User: What is the target, and where does the antibody sit on it?

Expert: It is a Thermomonosporaceae protein containing an RNA polymerase sigma factor 70 region 4 type 2 domain. The site spans several helices and neighbouring loops. All structures and binding outcomes here are computed predictions, not measurements.

User: Here are the sequences, each chain numbered sequentially.

Target: MGKNTGSFAPGLPGERMRPAVVARAFQTLPSVHREILTETVFRERSVNEAAASLGVPVDVVKVRVYHALRALSTALDAPRPTA

Starting antibody Fv: VH: EVQLVESGGGLVQPGGSLRLSCAASGFISSNVHANWVRQAPGKGLEWVGEIFNFRDILTTHYAESVKGRFTISRDDSKNSLYLQMNSLKTEDTAVYYCARVNFSVSGGILTVKPGGPWGQGTTVTVSS VL: DIVMTQTPLSLSVTPGQPASISCKSSQSLLDSDGKTYLNWVLQKPGQSPQRLIYEVSNRSSGVPDRFSGSGSGTDFTLKISRVEAEDVGVYYCMQDLRGYTFGQGTKLEIK

Computed backbone of the complex, before any changes:
Amino acid sequence: MGKNTGSFAPGLPGERMRPAVVARAFQTLPSVHREILTETVFRERSVNEAAASLGVPVDVVKVRVYHALRALSTALDAPRPTA
Amino acid sequence: EVQLVESGGGLVQPGGSLRLSCAASGFISSNVHANWVRQAPGKGLEWVGEIFNFRDILTTHYAESVKGRFTISRDDSKNSLYLQMNSLKTEDTAVYYCARVNFSVSGGILTVKPGGPWGQGTTVTVSS
Amino acid sequence: DIVMTQTPLSLSVTPGQPASISCKSSQSLLDSDGKTYLNWVLQKPGQSPQRLIYEVSNRSSGVPDRFSGSGSGTDFTLKISRVEAEDVGVYYCMQDLRGYTFGQGTKLEIK
């Protein structure tokens, strides 16, 4: 299952978006998305490690990562004021 | 800024094969989500398939109309994605578009590098 | 596959007037994550497609607020409150719950 994510917010300082921008977008996500991103992105756990930690099958982890990253990318694409 | 260039289109006979490329300029991490979409002459848009790669996760999905005939792959050394099209039919005639997004994780920091709008497309014509 | 059906397929609108496009899916687009995977895509003449609306009602970056989306389950609507000359093109609804599927498209023209 996939999504078309061809448009995103511009402006990577150097080669990335600022941590504060990413953090705000992260806070807009449902808890299931925040949970999987915390395990696999911020704690850098493998799919197998995240599956064990969360008590879910590996395929569930893969699907959740896919949806969570898509949701985060979409949230970064949405209009927002600067802090 | 990453720009997408589709290439590899051309004229091919039914039953033939063709490989399309989706190249991105600039710095690209190994993590990518990409989609191929096509548009037959005078027709609407039709999704072809996707590849999603993030760390140890790799998934592909295809439209029913192309399952078993088309394969999406990547070549990290060339920073390229490919659409391998086999057993081509006249109904595969279309402009093919690629859209991709790159993700990078380093030290627990997620970087999203947008690929911009869909590319300009490459034309495939399947005809006797 | 999830079938997407758009109505109307063609729309001719006087500048400044509203426009409305309907989209119906053959299955609910609501996923277990609580989100509904319905998008609106615009292809302007001679251009590549671009996403206007994602998750039913969220405007993509740079999309004017005269565009709004609504709906739930299987029934969705795109509205343009005041059509401008730059809005011409073909509008597609698209589901991305299971693969992707586009509607047939609605061609918007200026009268």

I mark heavy and light chain residues H: and L:, leaving target residues unprefixed. H:Phe52 in CDR-H2 rests against Tyr66 and Leu69. Does H:F52W damage binding?

Expert: It does; predicted binding suffers relative to the start, our baseline. The mutant has no reliable pose, so crowding by the larger ring is only a guess.

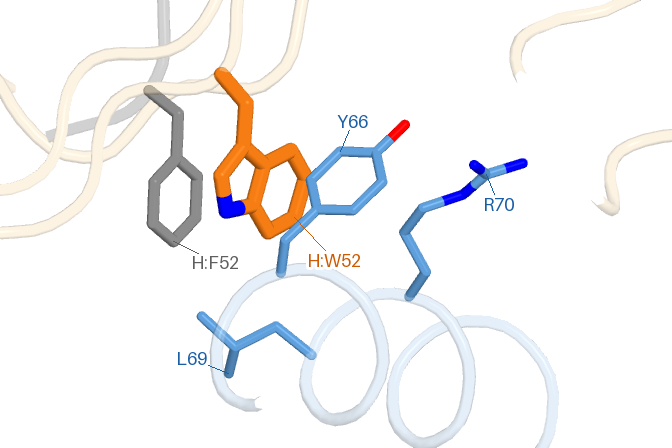
H:F52W beside Tyr66, Leu69 and Arg70, with the old side chain gray, the new one orange and target residues blue. Each close-up shows one of several predicted models, with close polar atoms joined by dashes; only those that persist from model to model count as bonds in the text.

User: L:Tyr37 in CDR-L1 grazes His67. Is L:Y37F predicted to be the better binder?

Expert: No, predicted comparable, so the baseline stays. The pose shifts: the ring meets Arg70, H:Phe103 meets Leu69 and L:Asp33 meets Val32. The hydroxyl seems dispensable.

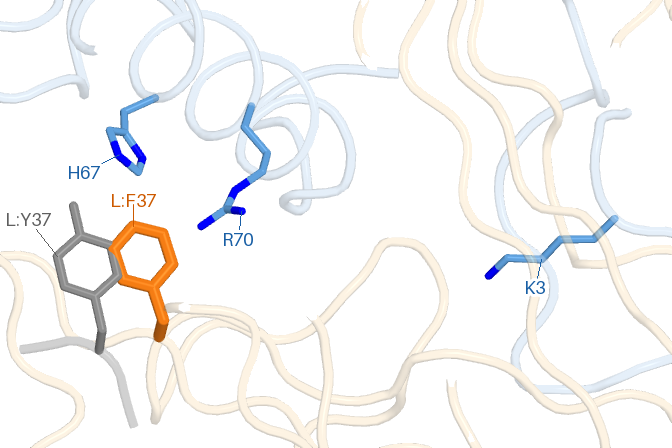
L:Y37F with Lys3, His67 and Arg70.

User: H:Arg55 hydrogen-bonds to the backbone of Thr40, Glu44 and Arg45, while H:Val101 and L:Gly99 lack steady contacts. Should I expect H:R55K, H:V101P and L:G99L together to boost binding?

Expert: No, expect a decline. The mutant cannot be placed confidently, and no single substitution can be blamed.

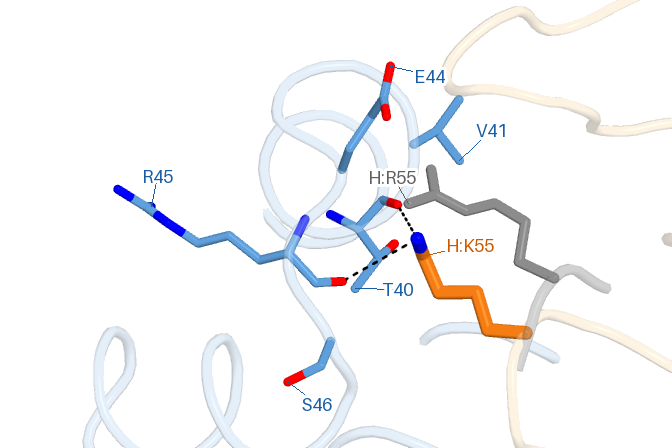
H:R55K with Thr40, Glu44 and Arg45.

User: H:Thr111 in CDR-H3 lies against Arg16. Is H:T111E a poorer binder than the baseline?

Expert: No, it is predicted to bind better and becomes the baseline. Glutamate keeps the contact and adds a salt bridge to Arg16, so pairing opposite charges probably explains the gain.

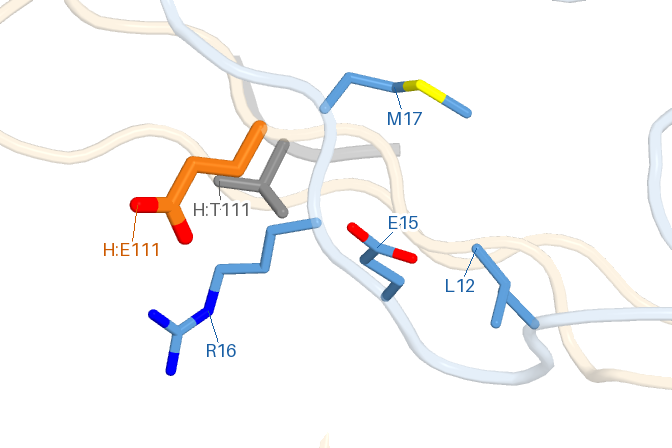
H:T111E with Glu15, Arg16 and Met17.

User: L:Glu55 in CDR-L2 brushes Thr74. In CDR-L3, L:Asp96 hydrogen-bonds through its backbone to Arg70, which L:Leu97 grazes. Assess whether combining L:E55R, L:D96A and L:L97Y damages binding.

Expert: It does; predicted binding suffers severely, and no dependable pose emerges. Removing two acids and adding a base may be unfavorable near Arg70, but the effects cannot be separated.

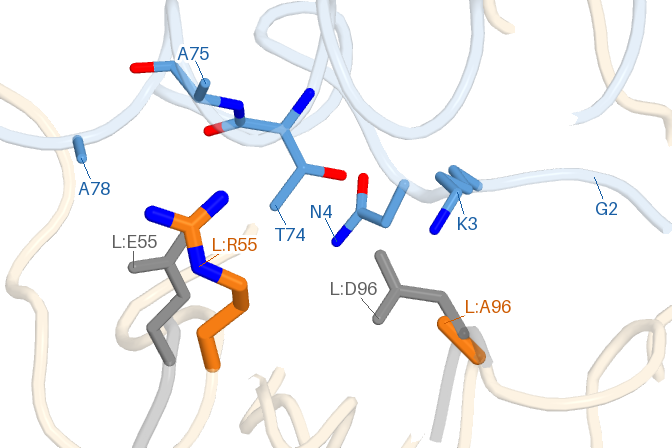
L:D96A and L:E55R overlaid on the baseline pose, with Lys3, Thr74 and Ala78.

User: H:Gly115, L:Asn58 and L:Arg98, in CDR-H3, CDR-L2 and CDR-L3, make no lasting target contact. Is the mutant with H:G115I, L:N58V and L:R98M predicted to be better?

Expert: No, predicted worse. H:Ile115 just reaches Gly14, L:Val58 skims Ala78, and L:Met98 finds no steady partner. These contacts do not explain the loss.

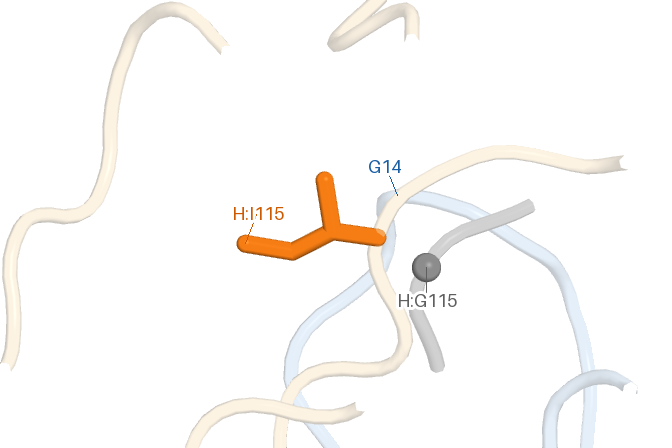
H:G115I with Gly14.

User: H:Phe54 in CDR-H2 sits on Val41 and Leu69. Should I expect H:F54M to boost binding?

Expert: No, expect a steep decline. The pose is uncertain, but this hydrophobic patch may need a rigid, flat ring that flexible methionine cannot imitate.

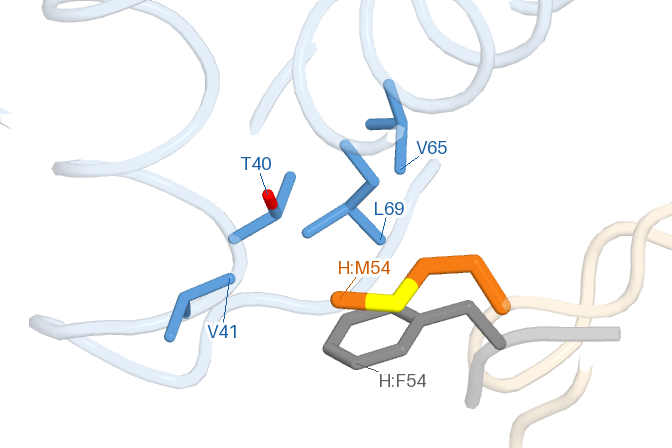
H:F54M overlaid on the baseline pose, with Val41, Val65 and Leu69.

User: H:Pro114 in CDR-H3 contacts Met17, while H:Gly115 and L:Gly99 have no steady partners. Do H:P114I, H:G115Y and L:G99L together make a poorer binder?

Expert: No, a far better one in the prediction, and all three enter the baseline. H:Ile114 lightly touches Ser7, Gly14, Glu15, Met17, Ser73 and Leu76; H:Tyr115 grazes Ser7, and L:Leu99 grazes Arg70. The pose shifts, bringing H:Phe27 onto Arg16 and letting L:Tyr100 pack against and hydrogen-bond to Arg70. This reseating may supply the gain, which belongs to the set as a whole.

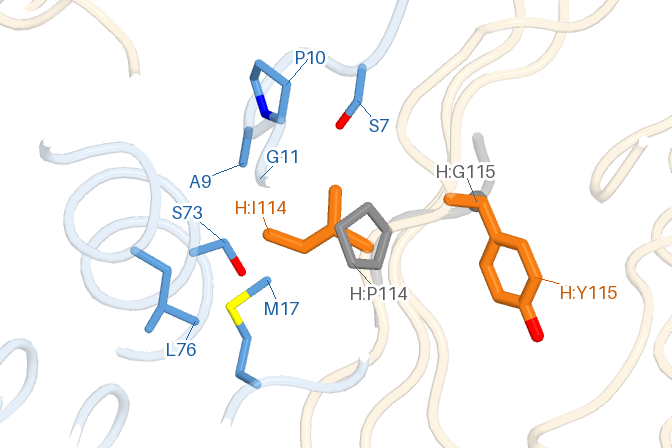
H:P114I and H:G115Y with Ser7, Met17, Ser73 and Leu76.

User: Given those light contacts of H:Ile114, is H:I114Y predicted to be the better binder?

Expert: No, predicted far worse. Tyrosine packs against Met17 alone, and H:Phe103 loses Leu69. The bulky ring probably fits poorly where isoleucine sits, disturbing the rest of the loop.

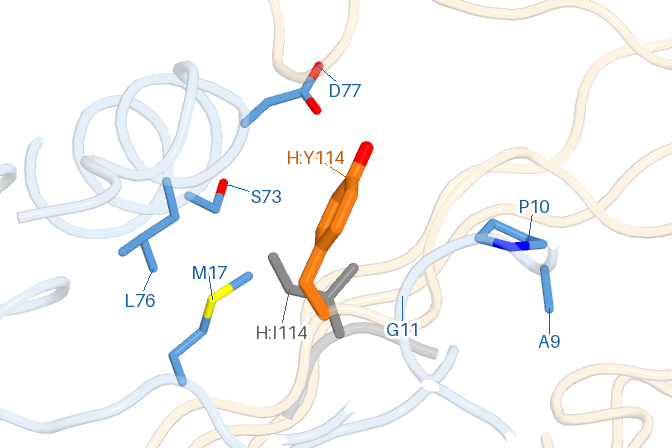
H:I114Y with Met17, Ser73 and Leu76.

User: L:Ser61 in CDR-L2 shares a backbone-to-backbone hydrogen bond with Asp77. Should I expect a boost from L:S61D?

Expert: No, expect no change, and serine stays. Aspartate adds a contact with Pro79 and keeps the bond, which involves neither side chain and so plausibly tolerates the swap.

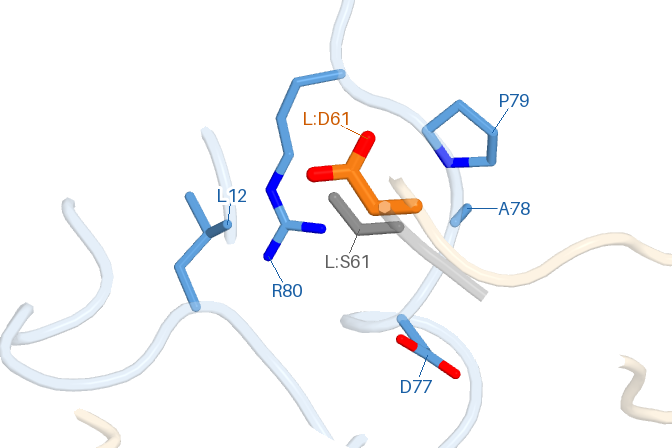
L:S61D with Asp77, Ala78 and Pro79.

User: H:Thr59 in CDR-H2 has no consistent contact. Is H:T59I a poorer binder than the baseline?

Expert: No, it is modelled as a better binder and is carried forward. Isoleucine packs against Tyr66, likely because it offers the ring more nonpolar surface while keeping threonine's branched shape.

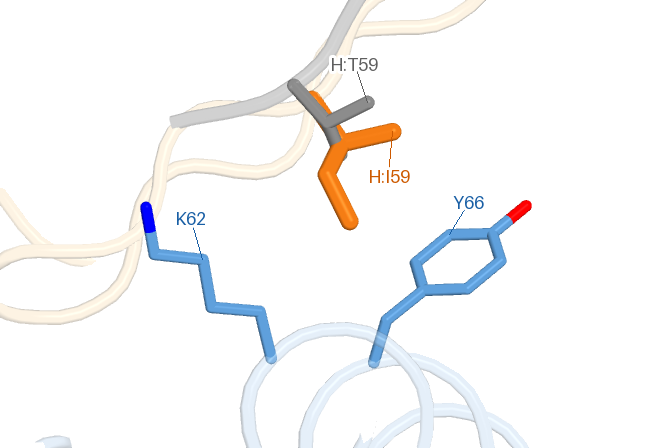
H:T59I with Lys62 and Tyr66.

User: Nearby, H:Asp56 leans on Val47. Assess whether H:D56G damages binding.

Expert: It doesn't; predicted binding is stable, and the baseline stands. Glycine gives up Val47, while L:Tyr54 gains a contact with Asp77. An acid against a nonpolar side chain may contribute little anyway.

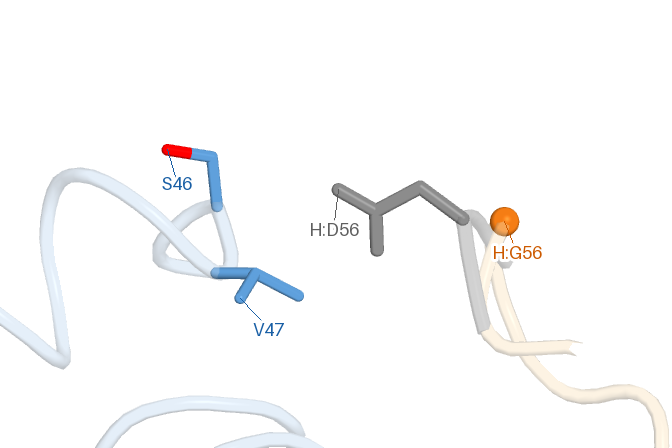
H:D56G with Ser46 and Val47.

User: H:Gly116 in CDR-H3 skims Pro13 and Gly14. Is H:G116W predicted to bind better?

Expert: No, predicted comparable, so it is not kept. In a shifted pose, tryptophan covers Ala9 and Pro13, its backbone bonds to that of Gly14, and L:Arg51 hydrogen-bonds to Thr74. The contacts leave the lack of gain unexplained.

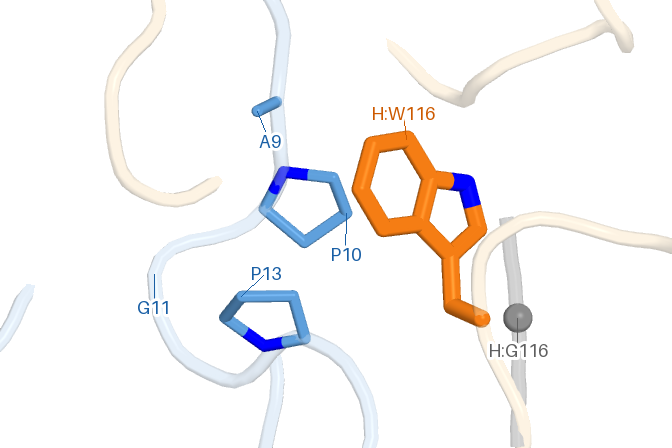
H:G116W with Ala9, Pro10 and Pro13.

User: Its neighbour H:Pro117 rests on Pro10. Should I expect H:P117H to boost binding?

Expert: No, expect no change; proline stays. Histidine makes no steady contact, suggesting that touching Pro10 matters little.

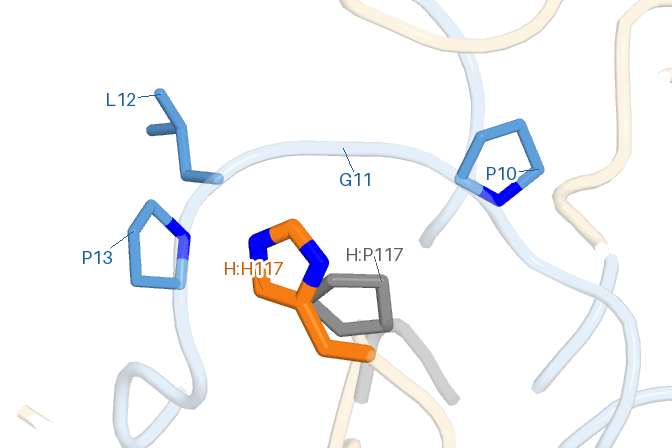
H:P117H with Pro10, Gly11 and Pro13.

User: H:Arg55 now bonds to the backbone of Thr40 and Arg45 and lies against Glu44. H:Asp56 touches Val47, and H:Val105 in CDR-H3 touches Val41 and Glu44. Is the mutant with H:R55K, H:D56G and H:V105L a poorer binder?

Expert: No, it is predicted to be equivalent, leaving the baseline unchanged. Lysine keeps both hydrogen bonds and leucine keeps Val41, though neither packs against Glu44. Glycine loses Val47, and H:Glu111 gains Pro19. In this setting, lysine appears able to replace arginine as a donor.

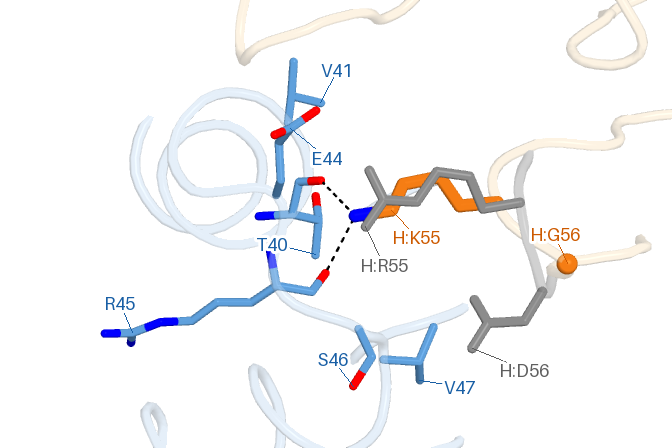
H:R55K and H:D56G with Thr40, Glu44, Arg45 and Val47.

User: Which design comes out best overall?

Expert: The one carrying H:T59I, H:T111E, H:P114I, H:G115Y and L:G99L. It is predicted to bind far better than the start, with a confidently modelled interface.

Its sequence: VH: EVQLVESGGGLVQPGGSLRLSCAASGFISSNVHANWVRQAPGKGLEWVGEIFNFRDILITHYAESVKGRFTISRDDSKNSLYLQMNSLKTEDTAVYYCARVNFSVSGGILEVKIYGPWGQGTTVTVSS VL: DIVMTQTPLSLSVTPGQPASISCKSSQSLLDSDGKTYLNWVLQKPGQSPQRLIYEVSNRSSGVPDRFSGSGSGTDFTLKISRVEAEDVGVYYCMQDLRLYTFGQGTKLEIK

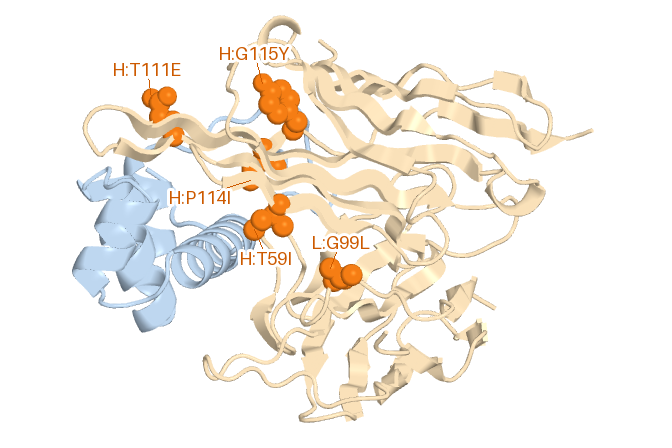
The final complex, with the target pale blue, the binder pale orange and side chains that differ from the start as orange spheres.

User: What does this target want from a binder?

Expert: The predictions favor a hydrophobic CDR-H2 face over Val41, Val65, Tyr66 and Leu69, built from H:Phe52, H:Phe54, H:Ile57 and H:Ile59. Beside it, a donor such as H:Arg55 reaches the backbone of Thr40 and Arg45.

In CDR-H3, they favor acidic H:Glu111 opposite Arg16 and branched, nonpolar H:Ile114 against Met17 and Leu76, the latter accompanied by H:Tyr115 and L:Leu99. The light chain holds Arg70 through L:Tyr100 and the L:Asp96 backbone, and Asp77 through L:Arg51, L:Ser60 and the L:Ser61 backbone.

They disfavor tryptophan at H:52, methionine at H:54, tyrosine at H:114, and the light chain combination that removes two acids. Extra contacts at H:116 or L:61 bring no predicted benefit, so fit on the hydrophobic patches and charge pairing at Arg16 appear to matter more than simply touching more of the target.